# Mutating a nanobody against a DUF192 protein

The surface covered by the nanobody (VHH) was a patch of strands and neighbouring loops on its target, a DUF192 domain-containing protein from Burkholderiales. Every structure and binding outcome here was computed, and none was measured in an assay.

Target sequence: MTYIKPMTHAYRPFARRTAVAWLAGLVLSLALPAGAQDRAQRLPAVELRAGFHLIRAKVARTPEQRAIGLMHRKELGANDGMLFVFEQPATQCFWMKNTLIPLSIAFLDDQGRVVNIADMQPQSLDSHCSARPVRFALEMNQGWFARRGIEPGFKLDGPPFAPAR

Starting nanobody: QVQLVESGGGLVQAGGSLRLSCAASGITFSIRSMGWYRQAPGKERELVAGISRSGGSTYYADSVKGRFTISRDNAKNTVYLQMNSLKPEDTAVYYCAALVSSDDFKTYWGQGTQVTVSS

Predicted structure:
Amino acid sequence: MTYIKPMTHAYRPFARRTAVAWLAGLVLSLALPAGAQDRAQRLPAVELRAGFHLIRAKVARTPEQRAIGLMHRKELGANDGMLFVFEQPATQCFWMKNTLIPLSIAFLDDQGRVVNIADMQPQSLDSHCSARPVRFALEMNQGWFARRGIEPGFKLDGPPFAPAR
Amino acid sequence: QVQLVESGGGLVQAGGSLRLSCAASGITFSIRSMGWYRQAPGKERELVAGISRSGGSTYYADSVKGRFTISRDNAKNTVYLQMNSLKPEDTAVYYCAALVSSDDFKTYWGQGTQVTVSS
């Protein structure tokens, strides 16, 4: 299944079979999740660096963590973000259905180099995909990358991008 | 063990100047890019200026460009921020940081020094 960025508390229309089975059979089987749908998940954070700019990124690694994502957020700190981590490289696609704040997404290769960047409108059903297979996607407030001159080819630093030994 | 110690803050009239210093110990200073950050009450901490490990590349936030100058002395393990033409909007706690790099992913922070610019 091609991953679509988890939106705050809503289903994706294109994956009606997958979304229904996934959401109906498993995720929504939590007997008390009405309150859980309104709570931000606790995720480990990592510090990333883009040149001299520091980023505090929550890390979403598991399918459940990626599905919850930035749910219930009405704001994001100026240098806060979310790093989505996938086990295998693939074309990764995201949309903004039920996401309330404008975001930019940077797709990153294994070394933390920017492959492509997209600006994403709140509540849009448009898909934004990586230009080639990637294992990482980083979401920041919209315009965060452009205002800092961060473009495709720019290399971010941080623990997730360390060379394998 | 790792210490970054800022000095040079204080109260100054608008239009005045201050020079901040940050002395580092317990790290290999010469392999670290350094930054100055500031945090005003009720605001998030923001990057003010950065300098590469060699000093060959610098960065300035738009709000301070032309007024502030970052420099470093690797022999003294010290980074500086010369702040000229200070404005009330520059009032903040200023923090020195030894930035994360591809060789070492930990950022170290100083305790901060208060800069207050009066009208």

Residues were numbered sequentially along each chain, without an antibody numbering scheme. On the target, the strands presented Glu47, Arg49, His53 and Leu54, with Phe52 in a loop between them. Other loops supplied Gly77 and Ala78, and Gly158, Pro159 and Ala162. The nanobody met this patch with all three CDR loops and part of its framework.

Each candidate was made from the best design so far, called the reference, and compared with it. All mutations were in the nanobody.

## 1. Leu99 to Ser

After Leu99 to Ser in CDR3, the predicted affinity for the target was lower. Leucine had rested against the target's Phe52 and Leu54, whereas the serine candidate could not be placed reliably. A small polar side chain probably covered this hydrophobic pair poorly. The starting design remained the reference.

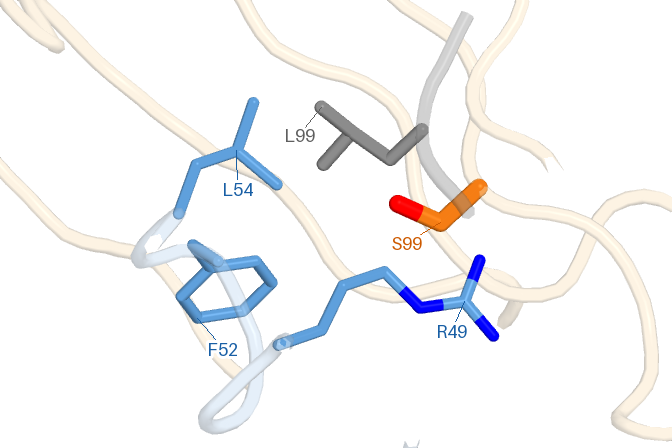
Leu99 to Ser near the target's Arg49, Phe52 and Leu54, with the old side chain gray, the new one orange and target residues blue. In every panel, a dashed line is a polar contact in that particular model; the text goes by what most predictions agree on, which may be fewer bonds.

## 2. Leu99 to Glu and Val100 to Phe

This candidate combined Leu99 to Glu with Val100 to Phe in CDR3, and predicted binding worsened greatly. In the reference, Leu99 touched the target's Phe52 and Leu54, while Val100 lay against its Arg49 and hydrogen-bonded to it through the backbone. No dependable complex emerged for the candidate. Burying a carboxylate against hydrophobic residues was a plausible cost, although the mutations could not be judged separately. Neither was kept.

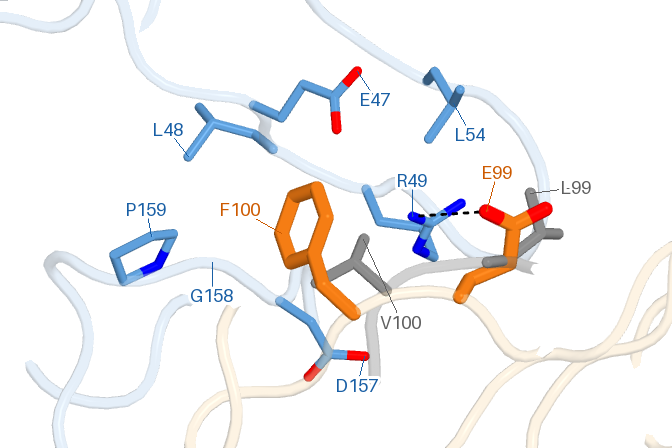
Leu99 to Glu and Val100 to Phe, with the target's Glu47 to Arg49, Leu54 and Asp157 to Pro159.

## 3. Asp103 to Arg and Phe105 to Trp

Computed affinity following Asp103 to Arg and Phe105 to Trp, both in CDR3, turned out higher. Position 103 had no persistent target contact with either side chain. Phe105 had lain on the target's Gly158, Pro159 and Ala162, and tryptophan shifted this footprint to Asp157, Gly158 and Pro159. The nanobody's Val100 also reached the target's Glu47.

A broad indole ring can lie well against glycine and proline, but this pair alone could not exclude an effect of the charge reversal. Both mutations entered the reference.

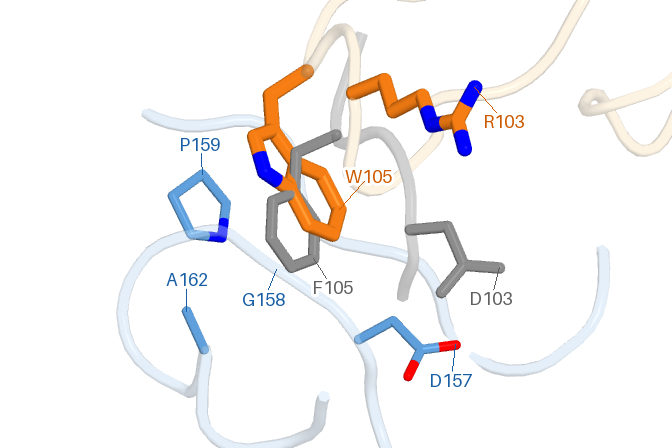
Phe105 to Trp and Asp103 to Arg, with the target's Asp157, Gly158, Pro159 and Ala162.

## 4. Gly50 to Ala and Val100 to Gln

Relative to the reference, Gly50 to Ala in CDR2 and Val100 to Gln in CDR3 made the modelled interaction much stronger. Glycine had only grazed the target's Phe52, and alanine's methyl group now packed against it. Glutamine retained valine's contact with the target's Glu47 and Arg49, adding hydrogen bonds to the side chain and backbone of Glu47.

In the framework, Tyr37 lost its hydrogen bond to the target's Phe52 backbone, and Leu47 left the target's His53. Closer packing, the new polar bonds or both may have outweighed these losses. The pair was carried forward.

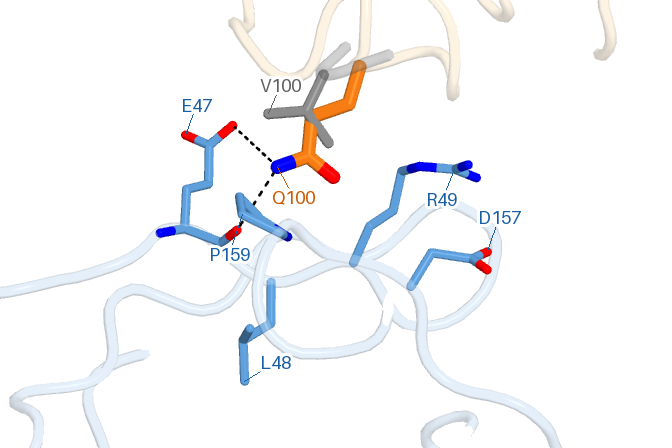
Val100 to Gln beside the target's Glu47, Leu48, Arg49, Asp157 and Pro159.

## 5. Ala50 to Gly and Trp105 to Phe

For Ala50 to Gly with Trp105 to Phe, the predicted binding verdict was strongly unfavorable. These reversions removed the methyl group on the target's Phe52 and shrank the ring on its Asp157 to Pro159 loop. The resulting binding position was uncertain, and either change could have been responsible. The reference stood.

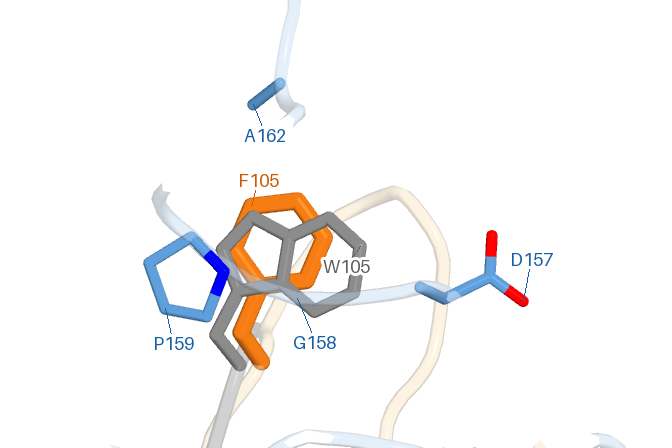
Trp105 to Phe, overlaid on the earlier design's pose, with the target's Asp157, Gly158, Pro159 and Ala162.

## 6. Trp105 to Phe

After Trp105 to Phe alone, the expected affinity was far lower. Again no reliable complex was obtained, even with Ala50 and Arg103 present. This isolated the value of tryptophan in this reference, and suggested that its larger ring covered the target's Asp157 to Pro159 loop better than phenylalanine could. Trp105 was retained.

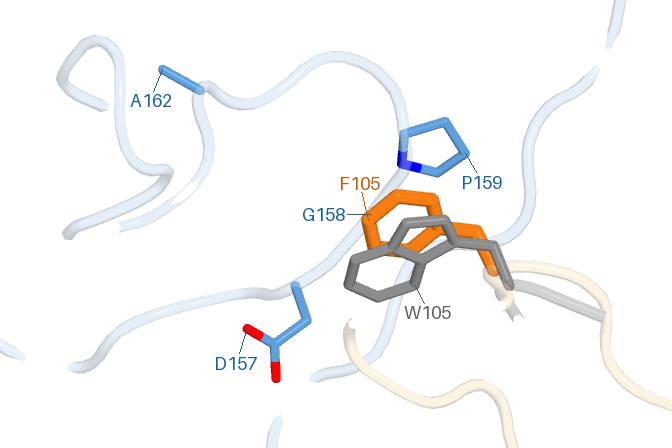
Trp105 to Phe beside the target's Asp157, Gly158, Pro159 and Ala162.

## 7. Ser33 to Asp

The next mutation was Ser33 to Asp in CDR1, and computed binding improved. Serine had touched only the target's Phe52. Aspartate kept that contact, packed against the target's Arg49 and formed a salt bridge with it. The backbone of the nanobody's Gln100 also gained a hydrogen bond to Arg49. A short acidic side chain apparently complemented the arginine without disturbing the aromatic ring nearby. This candidate became the reference.

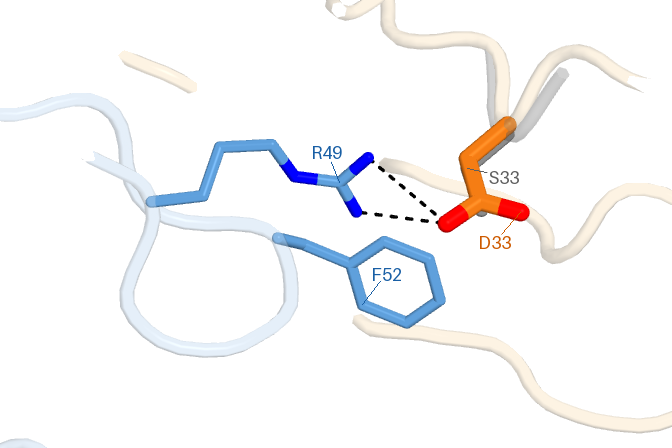
Ser33 to Asp beside the target's Arg49 and Phe52.

## 8. Tyr59 to Glu and Trp105 to Ile

Predicted affinity following Tyr59 to Glu in CDR2 and Trp105 to Ile in CDR3 came out much lower. Tyrosine had leaned on the target's Phe52 and His53, and tryptophan on its Asp157 to Pro159 loop. With both rings gone, the nanobody had no well-defined placement. Loss of flat packing surface was a likely cause, though each site's share was unknown. Both mutations were dropped.

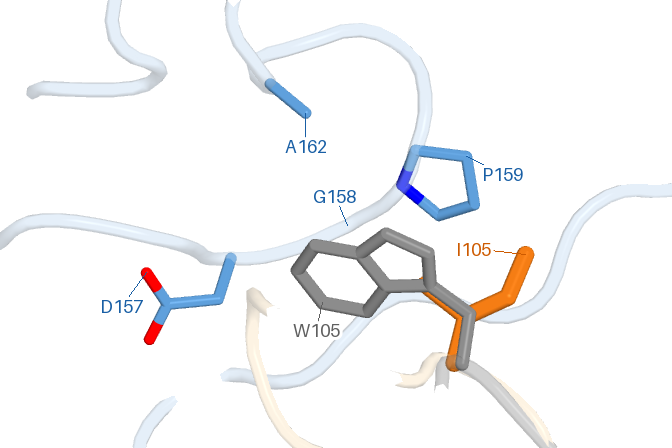
Trp105 to Ile, superposed on the earlier design's pose, with the target's Asp157, Gly158, Pro159 and Ala162.

## 9. Asp33 to Pro

Compared with the reference, Asp33 to Pro made the predicted interaction far weaker. Aspartate had contacted the target's Phe52 and paired with its Arg49, while the proline candidate yielded no trustworthy complex. Proline could not supply the charge, and its ring may also have strained the end of CDR1. Asp33 stayed.

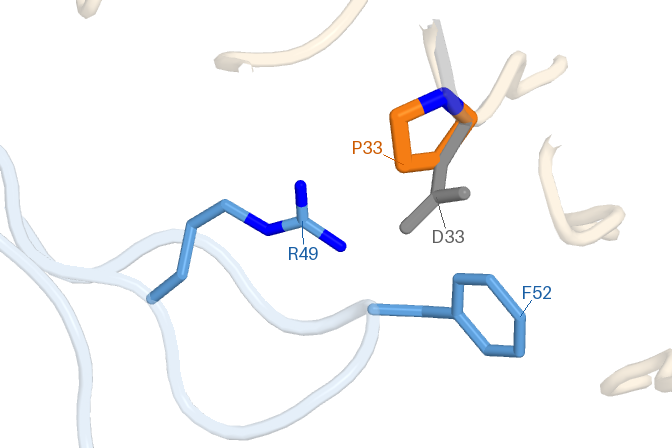
Asp33 to Pro, laid onto the earlier design's pose, with the target's Arg49 and Phe52.

## 10. Gln100 to Pro

For Gln100 to Pro, the computed binding verdict was favorable. Proline gave up glutamine's hydrogen bonds to the target's Glu47, but preserved the packing and backbone hydrogen bond with Arg49 and added contact with Leu54. The nanobody's Trp105 now hydrogen-bonded to the Glu47 backbone and packed against the target's Leu48 and Arg49, while framework Trp109 lost contact with Leu54.

The compact ring may have steadied CDR3 and left room for Trp105 to settle against the strand. Pro100 joined the reference.

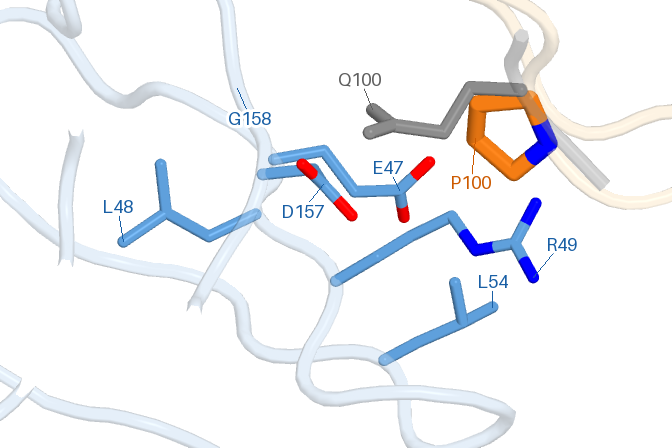
Gln100 to Pro among the target's Glu47, Leu48, Arg49, Leu54, Asp157 and Gly158.

## 11. Asp33 to Val

After Asp33 to Val, the modelled affinity was lower. Valine still touched the target's Phe52, but the salt bridge and packing with Arg49 disappeared, and the nanobody's Pro100 stopped packing on that arginine too. Hydrophobic contact seemed an inadequate substitute for the charge pair. The reference was unchanged.

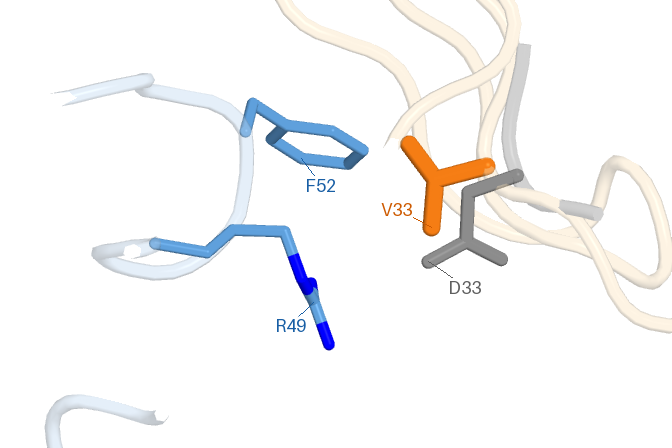
Asp33 to Val beside the target's Arg49 and Phe52.

## 12. Thr58 to Ser and Tyr59 to Arg

This candidate paired Thr58 to Ser with Tyr59 to Arg in CDR2, and predicted binding worsened sharply. Position 58 lost its faint contact with the target's Phe52. Arg59 kept tyrosine's contact with Phe52, lost His53 and hydrogen-bonded to the backbone of the target's Arg148.

The effects spread across the interface. The nanobody's Ser52 left Phe52, and Leu99 and Pro100 left Leu54. In the framework, Tyr37 gained packing on Leu54 and a hydrogen bond to the Phe52 backbone, and the Arg45 backbone bonded to the target's Asn79. These additions apparently failed to replace the central packing, though neither mutation was isolated. Both were discarded.

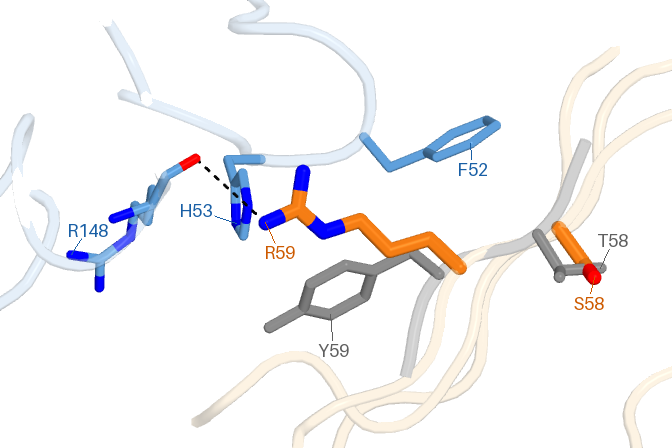
Tyr59 to Arg and Thr58 to Ser, with the target's Phe52, His53 and Arg148.

## 13. Asp33 to Gly

Expected affinity following Asp33 to Gly turned out far lower. Glycine held no lasting contact with the target's Arg49 or Phe52. The nanobody's Leu99 and Pro100 also lost their packing on Arg49, and the Pro100 backbone hydrogen bond disappeared. This suggested that aspartate helped position the arginine for CDR3 as well as pairing with it. Asp33 was kept.

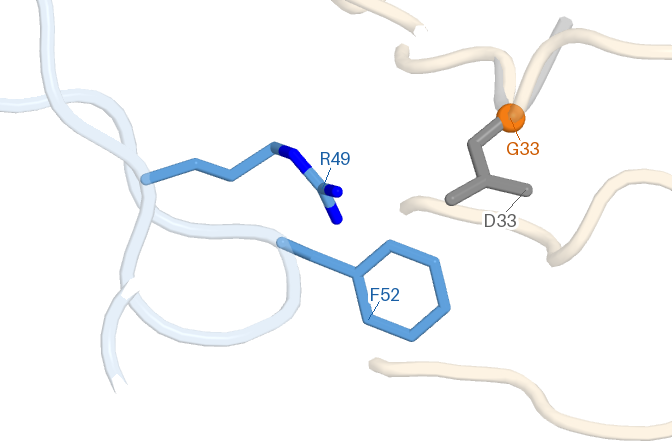
Asp33 to Gly beside the target's Arg49 and Phe52.

## 14. Pro100 to Phe

Relative to the reference, Pro100 to Phe left the predicted interaction about as strong as before. Phenylalanine preserved proline's contacts with the target's Arg49 and Leu54, and extended to Glu47, Leu48, Asp157 and Gly158. The nanobody's Trp109 regained Leu54, but Trp105 lost its hydrogen bond to Glu47 and its packing on Leu48 and Arg49. The two rings seemed to compete for the same strand, so gains and losses may have cancelled. Pro100 remained in the reference.

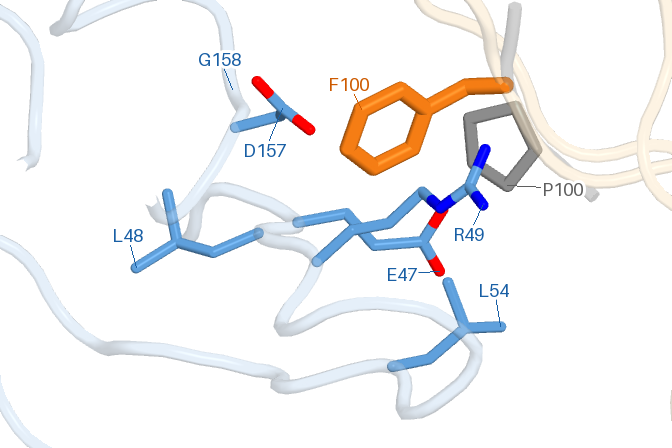
Pro100 to Phe among the target's Glu47, Leu48, Arg49, Leu54, Asp157 and Gly158.

## 15. Ile51 to Trp

For Ile51 to Trp in CDR2, the modelled binding verdict was unfavorable. Both side chains only brushed the target's Phe52, so the contacts did not explain the decline. The bulky ring might have disturbed the nanobody's own packing. It was not adopted.

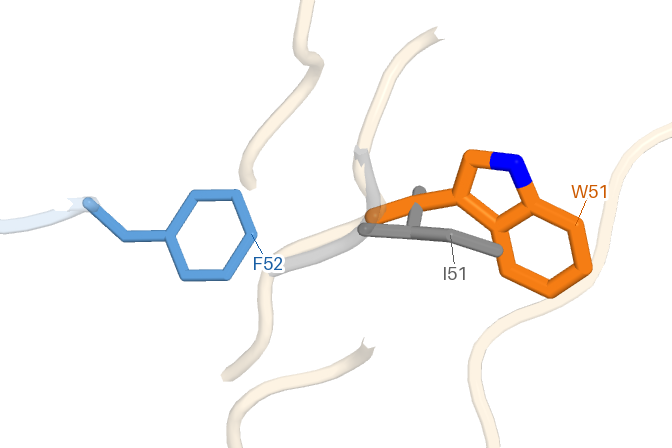
Ile51 to Trp near the target's Phe52.

## 16. Thr58 to Tyr

After Thr58 to Tyr in CDR2, the computed affinity was about the same. Like threonine, tyrosine made only marginal contact with the target's Phe52. The added ring apparently found little to engage at this edge of the interface, and the reference kept Thr58.

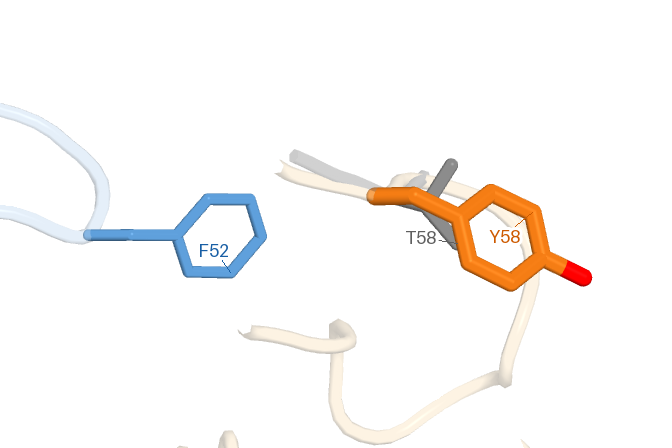
Thr58 to Tyr near the target's Phe52.

## 17. Pro100 to Glu

The mutation here was Pro100 to Glu, and predicted binding worsened considerably. Glutamate maintained the packing and backbone hydrogen bond with the target's Arg49, but lost Leu54 and brought its negative charge close to the target's Glu47. The nanobody's Trp105 lost its contacts along Glu47 to Arg49, while Tyr37 and Trp109 picked up Leu54.

Phenylalanine had cost the same Trp105 contacts without a predicted penalty. The likely differences were charge repulsion and a lack of replacement packing on the strand. The mutation was rejected.

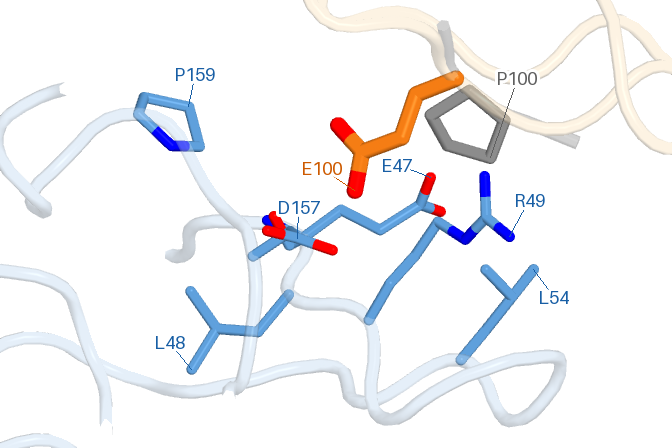
Pro100 to Glu among the target's Glu47, Leu48, Arg49, Leu54, Asp157 and Pro159.

## 18. Ile51 to Leu

Predicted affinity following Ile51 to Leu turned out essentially unchanged. Position 51 still scarcely met the target's Phe52, although the nanobody's Ser57 gained contact with it. A similarly sized aliphatic residue seemed to fit where tryptophan had fitted less well. The reference kept Ile51.

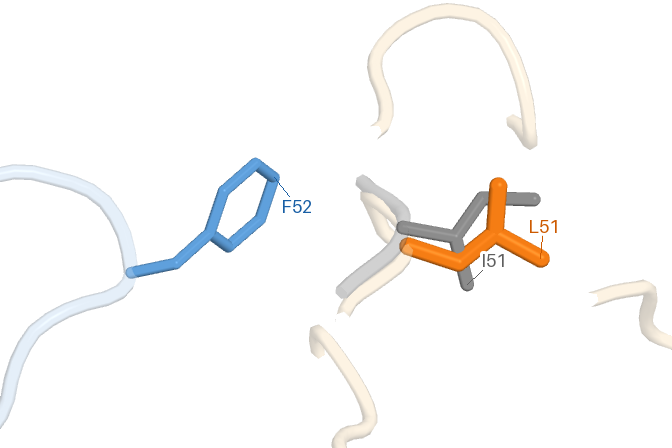
Ile51 to Leu near the target's Phe52.

## The final design and what the target wants

The best design was candidate 10, carrying Ser33 to Asp, Gly50 to Ala, Val100 to Pro, Asp103 to Arg and Phe105 to Trp. It was predicted to bind far better than the starting nanobody, with a confidently modelled interface.

Final nanobody: QVQLVESGGGLVQAGGSLRLSCAASGITFSIRDMGWYRQAPGKERELVAAISRSGGSTYYADSVKGRFTISRDNAKNTVYLQMNSLKPEDTAVYYCAALPSSRDWKTYWGQGTQVTVSS

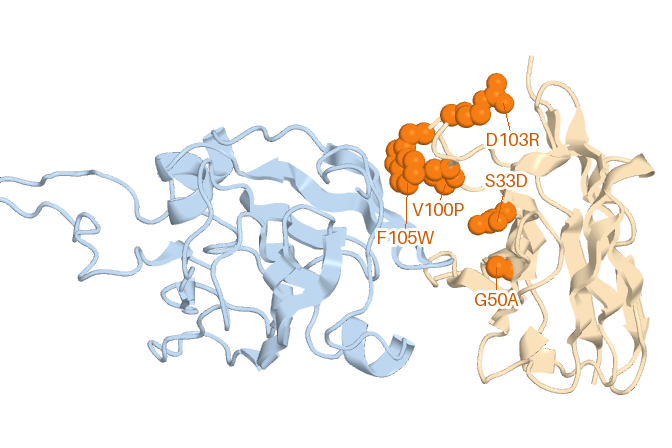
The whole final complex, with the target pale blue, the nanobody pale orange and side chains that differ from the start as orange spheres.

The predictions favored close packing around the target's Phe52, supplied by the nanobody's Asp33, Leu47, Ala50, Ser52, Tyr59 and Leu99. Hydrophobic leucine at 99 also spanned the target's Arg49 and Leu54, and aromatic tyrosine at 59 reached His53. The evidence for Ala50 and Tyr59 came only from paired mutations, as did that for Arg103, which had no steady contact.

The target's Arg49 was best served by aspartate at nanobody position 33, together with a backbone hydrogen bond from position 100. Proline and phenylalanine did about equally well at 100. Tryptophan was preferred at 105, where it bridged the target's Glu47 to Arg49 strand and Asp157 to Pro159 loop. At the margins, the nanobody's Thr107 hydrogen-bonded to Glu47 and its Glu44 to the Ala78 backbone, though neither was varied.

In the nanobody, the predictions argued against giving up the acid at 33, placing an acid at 100 beside the target's Glu47, making 99 polar, shrinking the ring at 105 or putting a bulky ring at 51.